# Editing a minibinder against an SDR family oxidoreductase

The target was an SDR family oxidoreductase from Pseudomonadota.

Target sequence: MHSVVVTGGAGDMGQAICESFRADGYLVFAADVKPGKPDERLIPVPLDVTDRAACKALAERANREAPLKVWVNGAGIFVTGPVEEADSAVWDRIIAVNLTGTFHGCAAALPILKANGGGHIVNIGSVSGQVGGVGVNPAYGASKAGVHALTKTYAVEGARFGVTCNAVAPGLLQGSMTGAFSASQMEKMMKTTPMRRLGKMEEVASAVRFLADRQAGYVTGAILPVNGGVYLYG

Starting binder: SEEEKRKIASKAADILFDRHERQTRQAKRHFKRAMKELEEAAEQGDLSAEEVAERAQEIEREFRRSMQIINVTFQINMMGIMQ

In silico complex, binder last:
Amino acid sequence: MHSVVVTGGAGDMGQAICESFRADGYLVFAADVKPGKPDERLIPVPLDVTDRAACKALAERANREAPLKVWVNGAGIFVTGPVEEADSAVWDRIIAVNLTGTFHGCAAALPILKANGGGHIVNIGSVSGQVGGVGVNPAYGASKAGVHALTKTYAVEGARFGVTCNAVAPGLLQGSMTGAFSASQMEKMMKTTPMRRLGKMEEVASAVRFLADRQAGYVTGAILPVNGGVYLYG
Amino acid sequence: SEEEKRKIASKAADILFDRHERQTRQAKRHFKRAMKELEEAAEQGDLSAEEVAERAQEIEREFRRSMQIINVTFQINMMGIMQ
């Protein structure tokens, strides 16, 4: 039995990722500032990813309970509100969670995965890290561009040791807030994607599982879009 | 309350839908104008058949990229509302 740590594990996407690993027999550490409920082979853990020592301690704990194989940096925030007020405090918070928190997870996991003879780090990127965005908080795009860069750095650092590092870049997904929108609003959202639908959280989880599969061991440093064709990388 | 949050999110979404619709109309008008000007230049003999094909491909690529940006920007902002 292997373990996996998923940061942001209590969010909509994180829960789908956790369930996919749990269903495949992993011991799952679902880490979040507001942890969810326990389940068979699912251990909720309070974790603030901006706390480097806590990330390190969780990686060590997970490895003691079962050999650590996968670390998913799923924690992230997108602060809403009047965007013209994107002051330094909002900037600092987004950078701290999205970018620094991803760094903390990578730094905590890599030495353990190396010592275990290999493994997988999977980050959550964004198309905004590739293209920026009009009218979005500049910290979000900057943080996700930084996550894409960290992904490549840790891919190279892990390569000789059988450790891969990749990112998934989701598009618009169906989640808990989707019920806030009318059928007309939902139809308009669907039309923005070539596949004419929102993605499912399970489809992102499937991409994460692919990148965390031993048989995908030649895939490293990749930013994998899961966006229904809204943006073509390349 | 949760009901108030949903109402605020729905109103914010309407602003994003209006912006997206406006931007889409502007991109489509620009594409149509560029293609019409190219057709007129071709009819006047100002461009070779090869030049017409190359410029049409450029106009189509620019439109496709504009629509990608418009749609991506909408989705990024929508994800912020849905958080």

All structures and binding outcomes described here were computed, and none was measured.

## Round 1

In the starting binder, the first template, arginine 65 was changed to tyrosine and valine 72 to threonine. Both lay in helix 2, where Arg65 grazed target Tyr231 and Val72 met target Val127, Val230 and Tyr231. Predicted affinity turned out lower. Tyr65 found no stable partner, while Thr72 hydrogen-bonded to the target Val230 backbone, perhaps too little compensation for burying a hydroxyl.

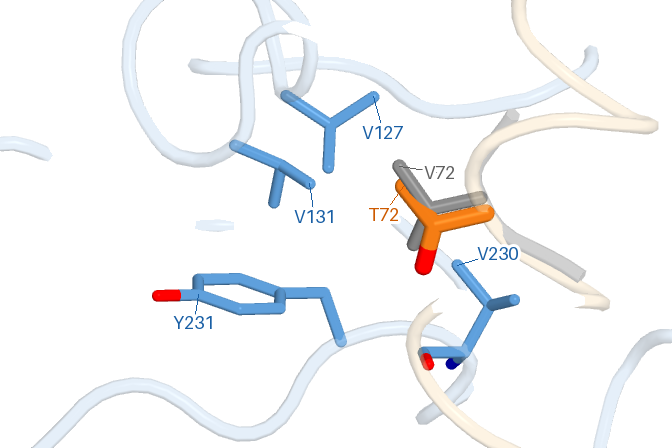
Valine 72 (gray) to threonine (orange), with target Val127, Val131, Val230 and Tyr231 (blue). Here and below, any dashes link polar atoms that lie close in one sampled model; the text counts only contacts that most of the models share.

## Round 2

Methionine 78, lying against target Leu172, Phe181 and Met189, was changed to asparagine, and glycine 80, near target Phe78 and Thr80, to alanine. The probable effect was a large impairment. The complex could not be modelled reliably, but a short, polar asparagine plausibly suited that hydrophobic patch poorly.

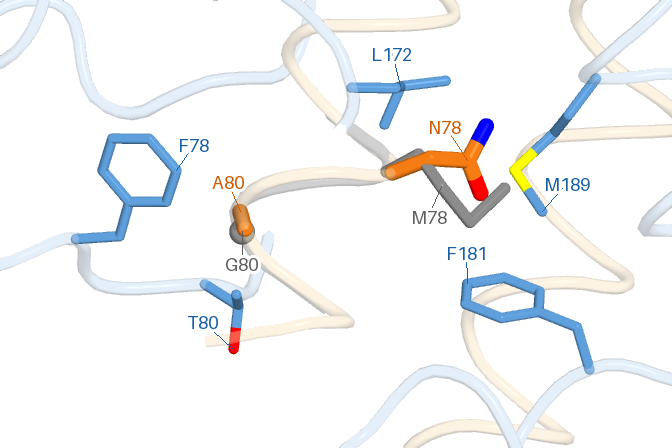
Methionine 78 to asparagine and glycine 80 to alanine, with target Phe78, Thr80, Leu172, Phe181 and Met189.

## Round 3

In helix 1, arginine 6 was changed to threonine and phenylalanine 17 to tyrosine. The former had contacted target Gly179 and Ala180, the latter target Gln185, Lys188 and Met189. The variant was predicted to bind less strongly than the template. Of those partners only Ala180 and Lys188 remained, and binder Gln75 lost its hydrogen bond to target Leu172, so either edit may have contributed.

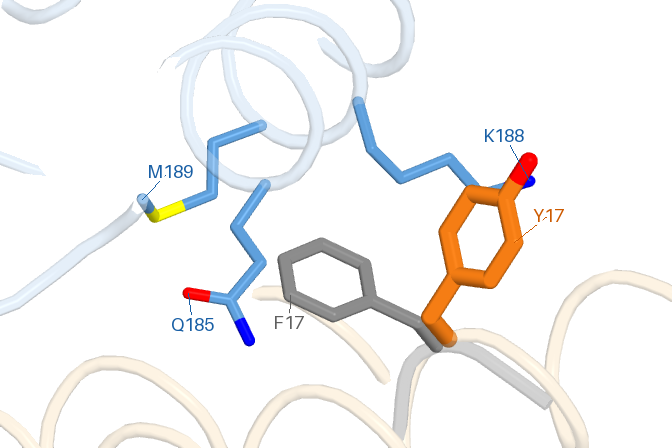
Phenylalanine 17 to tyrosine, with target Gln185, Lys188 and Met189.

## Round 4

The edits were glutamine 75 to methionine, isoleucine 76 to leucine and the lightly engaged glycine 80 to arginine. Gln75 had hydrogen-bonded to target Leu172, Thr192 and Thr193; Ile76 had touched target Val127, Ser128 and Val136. Computed affinity fell. Leu76 kept those partners and Arg80 reached target Phe78, but Met75 made none of the hydrogen bonds, a likely cost.

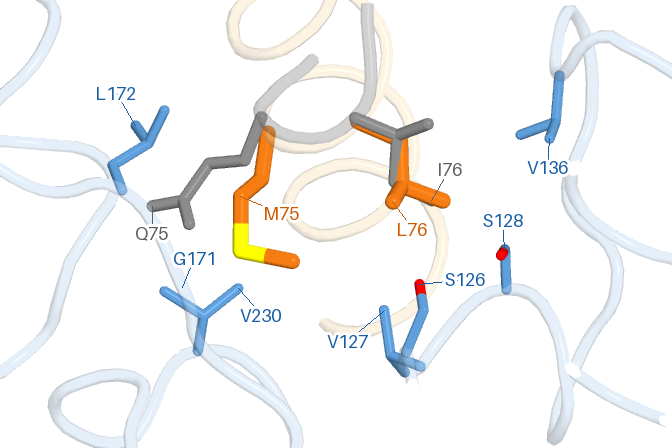
Glutamine 75 to methionine and isoleucine 76 to leucine, with target Val127, Ser128, Val136 and Leu172.

## Round 5

Valine 72 was changed to alanine, methionine 78 to glutamine and methionine 79 to lysine. The valine had met target Val127, Val230 and Tyr231, and both methionines target Leu172. Binding was predicted to suffer. Lys79 hydrogen-bonded to the target backbone at Pro170 and Gly171, but Ala72 retained only target Val127, and Gln78 only target Met189. Lost hydrophobic packing may have outweighed the new bonds.

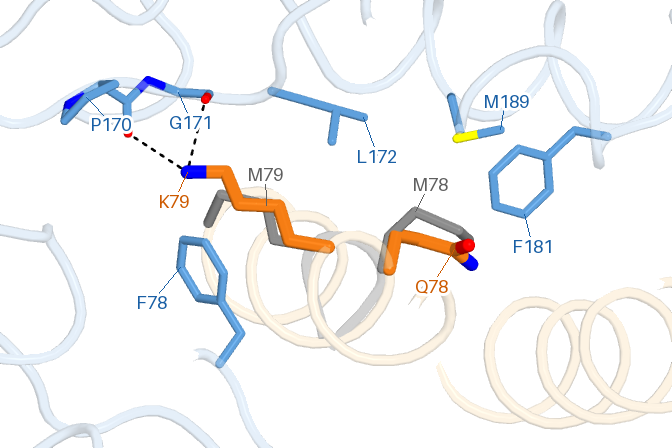
Methionine 78 to glutamine and methionine 79 to lysine, with target Pro170, Gly171, Leu172 and Met189.

## Round 6

Asparagine 71 was changed to threonine and glutamine 75 to histidine; both had contacted target Thr192. The variant was expected to bind about as strongly as the template, which was retained. Both new residues still met Thr192, and His75 hydrogen-bonded to it, perhaps preserving enough of glutamine's polar role.

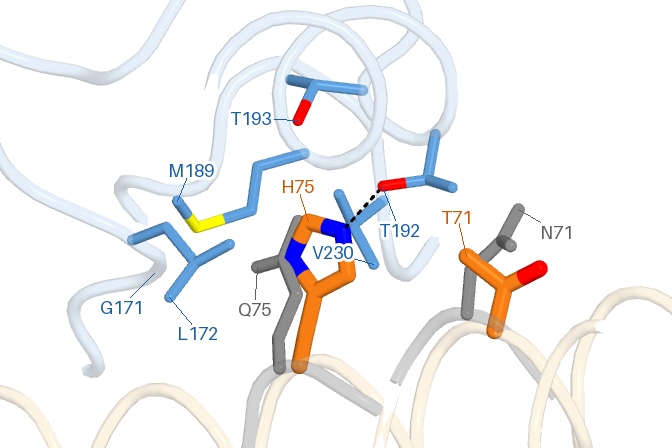
Asparagine 71 to threonine and glutamine 75 to histidine, with target Leu172, Thr192, Thr193 and Val230.

## Round 7

Phenylalanine 17, against the target helix bearing Lys188, was changed to tyrosine, and asparagine 71, against target Thr192, to valine. Predicted affinity was essentially unchanged, and the template stood. Tyr17 touched only Lys188, and Val71 kept Thr192. New packing on target Phe181 possibly offset contacts lost at target Leu172.

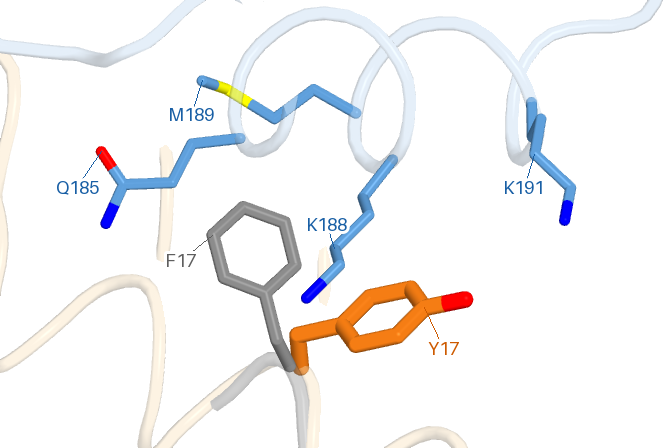
Phenylalanine 17 to tyrosine, with target Gln185, Lys188, Met189 and Lys191.

## Round 8

Phenylalanine 17 to tyrosine was next paired with isoleucine 81 to valine. Ile81 had skimmed target Thr80, Met177 and Phe181. The prediction was a probable impairment. Val81 rested on Phe181 and Tyr17 hydrogen-bonded to the target Gln185 backbone. As in every Tyr17 variant, however, position 17 lost target Met189 and binder Gln75 lost its bond to target Leu172, suggesting a recurring cost.

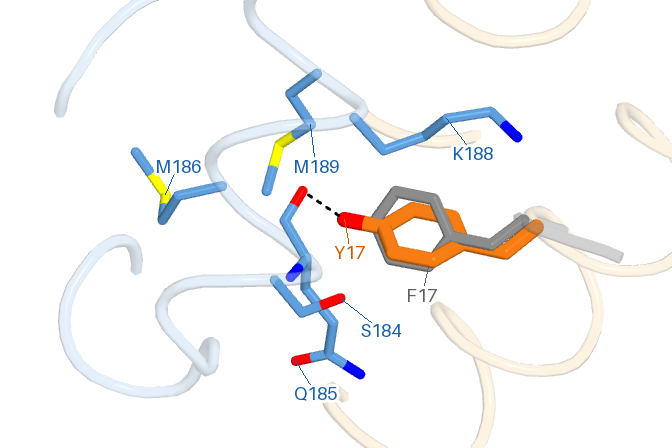
Phenylalanine 17 to tyrosine, with target Ser184, Gln185, Lys188 and Met189.

## Round 9

Alanine 9, close to target Met177 and Phe181, was changed to glutamine, and the terminal glutamine 83, on target Phe78, to aspartate. The variant was modelled as binding less strongly. Gln9 hardly engaged and Asp83 kept Phe78. The cause may have been indirect, as binder Arg6 lost target Ala180 and binder Met78 lost target Met189.

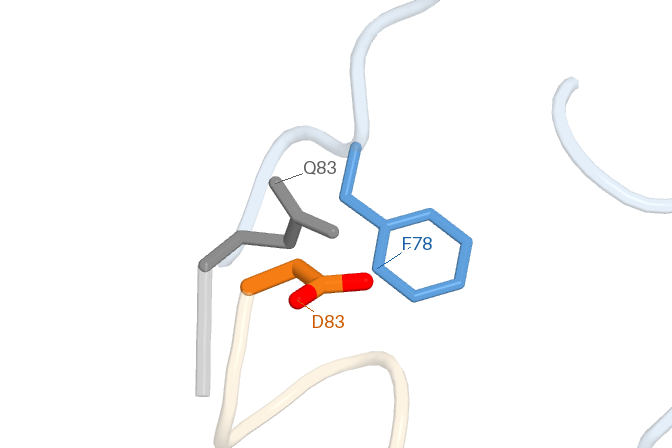
Glutamine 83 to aspartate, with target Phe78.

## Round 10

Valine 72, against target Val127, Val230 and Tyr231, was changed to alanine, and glycine 80, scarcely reaching target Phe78 and Thr80, to glutamate. Predicted affinity turned out higher, and this variant became the template. Ala72 kept only Val127, whereas Glu80 lay against Phe78 and Thr80 and hydrogen-bonded to the latter's backbone. That added contact may have helped, as may the greater helix propensity of both new residues.

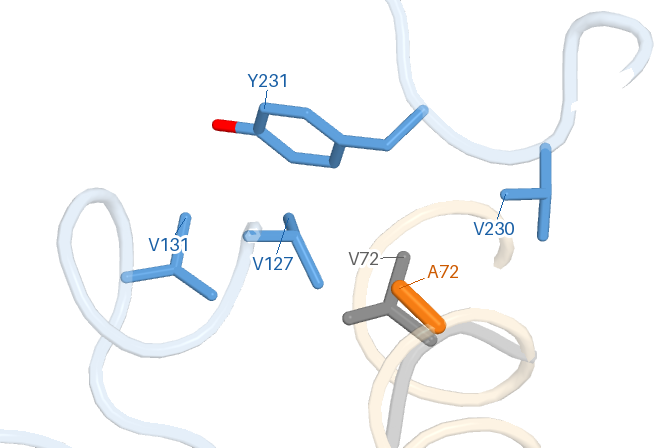
Valine 72 to alanine, with target Val127, Val131, Val230 and Tyr231.

## Round 11

Phenylalanine 17, on the target helix bearing Gln185 and Lys188, was changed to isoleucine, and histidine 20, on target Thr192, to asparagine. A probable improvement was computed, and both edits were carried forward. Ile17 held Gln185 and Lys188, while Asn20 only brushed Thr192. These sparser contacts did not explain the gain.

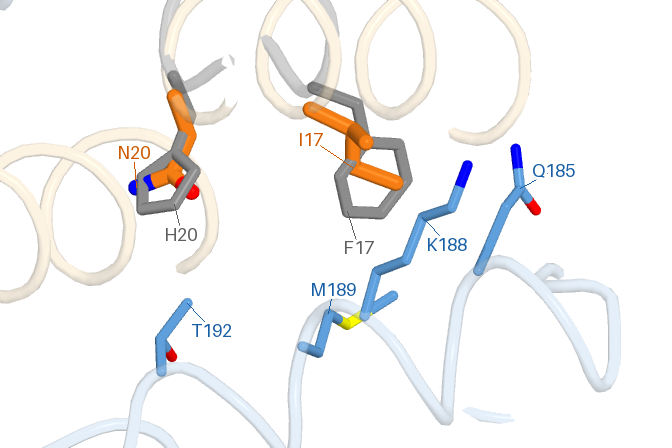
Phenylalanine 17 to isoleucine and histidine 20 to asparagine, with target Gln185, Lys188, Met189 and Thr192.

## Round 12

The edits were arginine 6 to lysine, threonine 73 to serine and methionine 78 to isoleucine. In this template Arg6 contacted target Ser176, Met177 and Ala180, Thr73 target Val134, and Met78 target Leu172, Phe181 and Met189. The variant was predicted to bind more strongly and became the template. Lys6 kept Met177 and Ala180, and Ile78 kept Leu172 and Met189. Ser73 gained a hydrogen bond to the Val134 backbone, a plausible benefit, although no edit was tested alone.

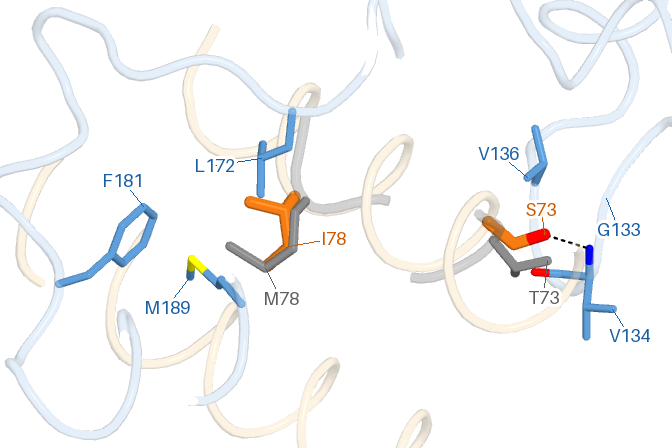
Threonine 73 to serine and methionine 78 to isoleucine, with target Gly133, Val134, Leu172 and Met189.

## Round 13

Isoleucine 76, among target Val127, Ser128, Val136 and Tyr140, was changed to glutamate, and glutamine 83, on target Ile77 and Phe78, to serine. Computed affinity stayed about level, and neither edit was kept. Ser83 retained only its packing on Phe78. Glu76 hydrogen-bonded to target Ser126 and Ser128, perhaps compensating for lost nonpolar contact.

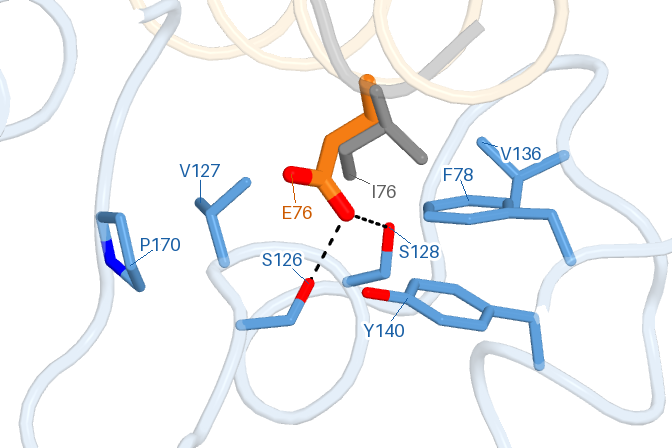
Isoleucine 76 to glutamate, with target Ser126, Val127, Ser128, Val136 and Tyr140.

## Round 14

Phenylalanine 74, against target Met189 and Thr192, was changed to alanine, and glutamine 83, hydrogen-bonded to the target Phe78 backbone, to leucine. The predicted impairment was large. Ala74 made no lasting contact, and Leu83 touched Phe78 without the bond. Because Ser83 had also lacked that bond, removal of the aromatic ring seemed the likelier cause.

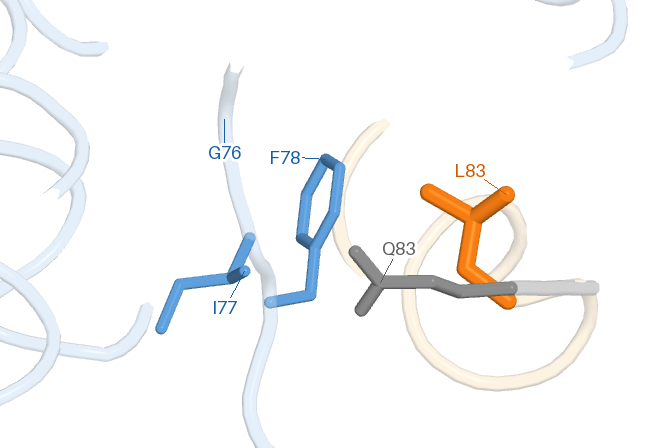
Glutamine 83 to leucine, with target Gly76, Ile77 and Phe78.

## Round 15

Asparagine 20 was changed to alanine, alanine 72 to glycine and methionine 82 to valine. Asn20 had grazed target Thr192, Ala72 had met target Val127 and Val230, and Met82 target Met177, Thr178 and Phe181. The variant was expected to bind less strongly than the template. Positions 20 and 72 largely disengaged, and Val82 lost Thr178. Thinner packing and a helix loosened by glycine were both plausible causes.

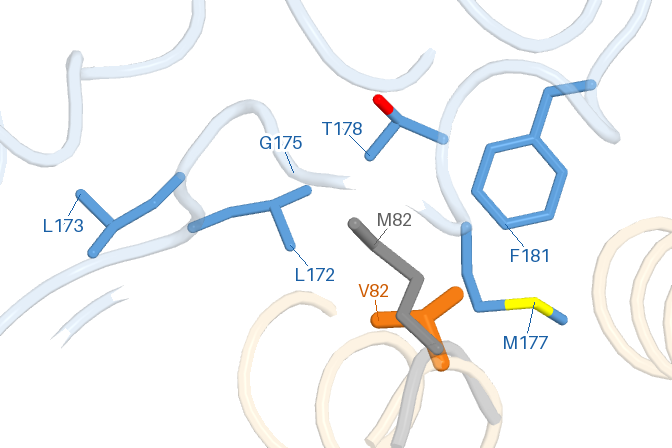
Methionine 82 to valine, with target Met177, Thr178 and Phe181.

## Round 16

Phenylalanine 74 was changed to valine, glutamate 80 to lysine and methionine 82 to alanine. Their respective target partners had been Met189 and Thr192; Phe78, Val79 and Thr80; and Met177, Thr178 and Phe181. Predicted affinity turned out far lower. Val74 lost Met189, Lys80 lost Val79, and Ala82 kept only Met177. Shrinking two hydrophobic side chains probably mattered, though the charge reversal may also have contributed.

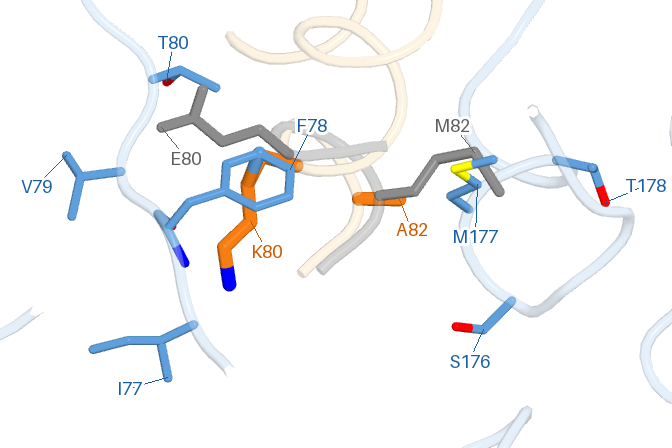
Glutamate 80 to lysine and methionine 82 to alanine, with target Phe78, Val79, Thr80, Met177 and Thr178.

## The final design and the target's preferences

The best design came from round 12, included the edits of rounds 10 and 11, and was predicted to bind far better than the starting binder.

Final binder: SEEEKKKIASKAADILIDRNERQTRQAKRHFKRAMKELEEAAEQGDLSAEEVAERAQEIEREFRRSMQIINASFQINIMEIMQ

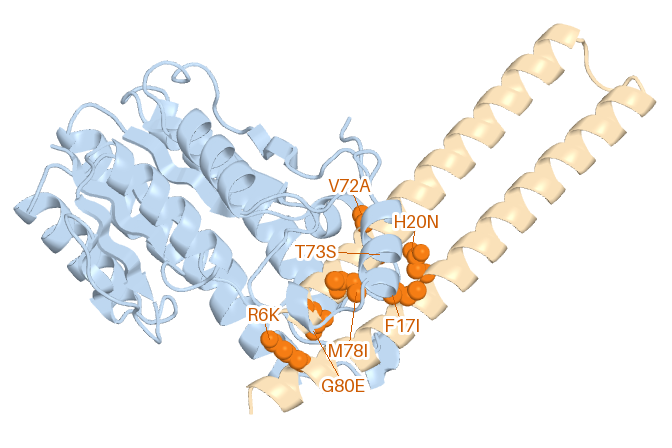
The final complex, with the target pale blue, the binder pale orange and side chains differing from the start as orange spheres.

Binder helix 2 carried most of the interface. Although edits were always combined, the predictions favored large hydrophobic side chains there: phenylalanine at 74, isoleucine or methionine at 78, and methionine at 79 and 82, together covering target Leu172, Met177, Phe181 and Met189. Around these they favored alanine at 72, serine at 73, glutamate at 80, and a hydrogen-bonding glutamine or histidine at 75, facing target Thr192. Position 76 accepted isoleucine or glutamate. In helix 1, they favored lysine at 6 and isoleucine at 17 with asparagine at 20.

The predictions disfavored designs with smaller residues at binder positions 74 or 82, polar residues at 78, methionine at 75, or glycine or threonine at 72, and no design with tyrosine at 17 improved on its template.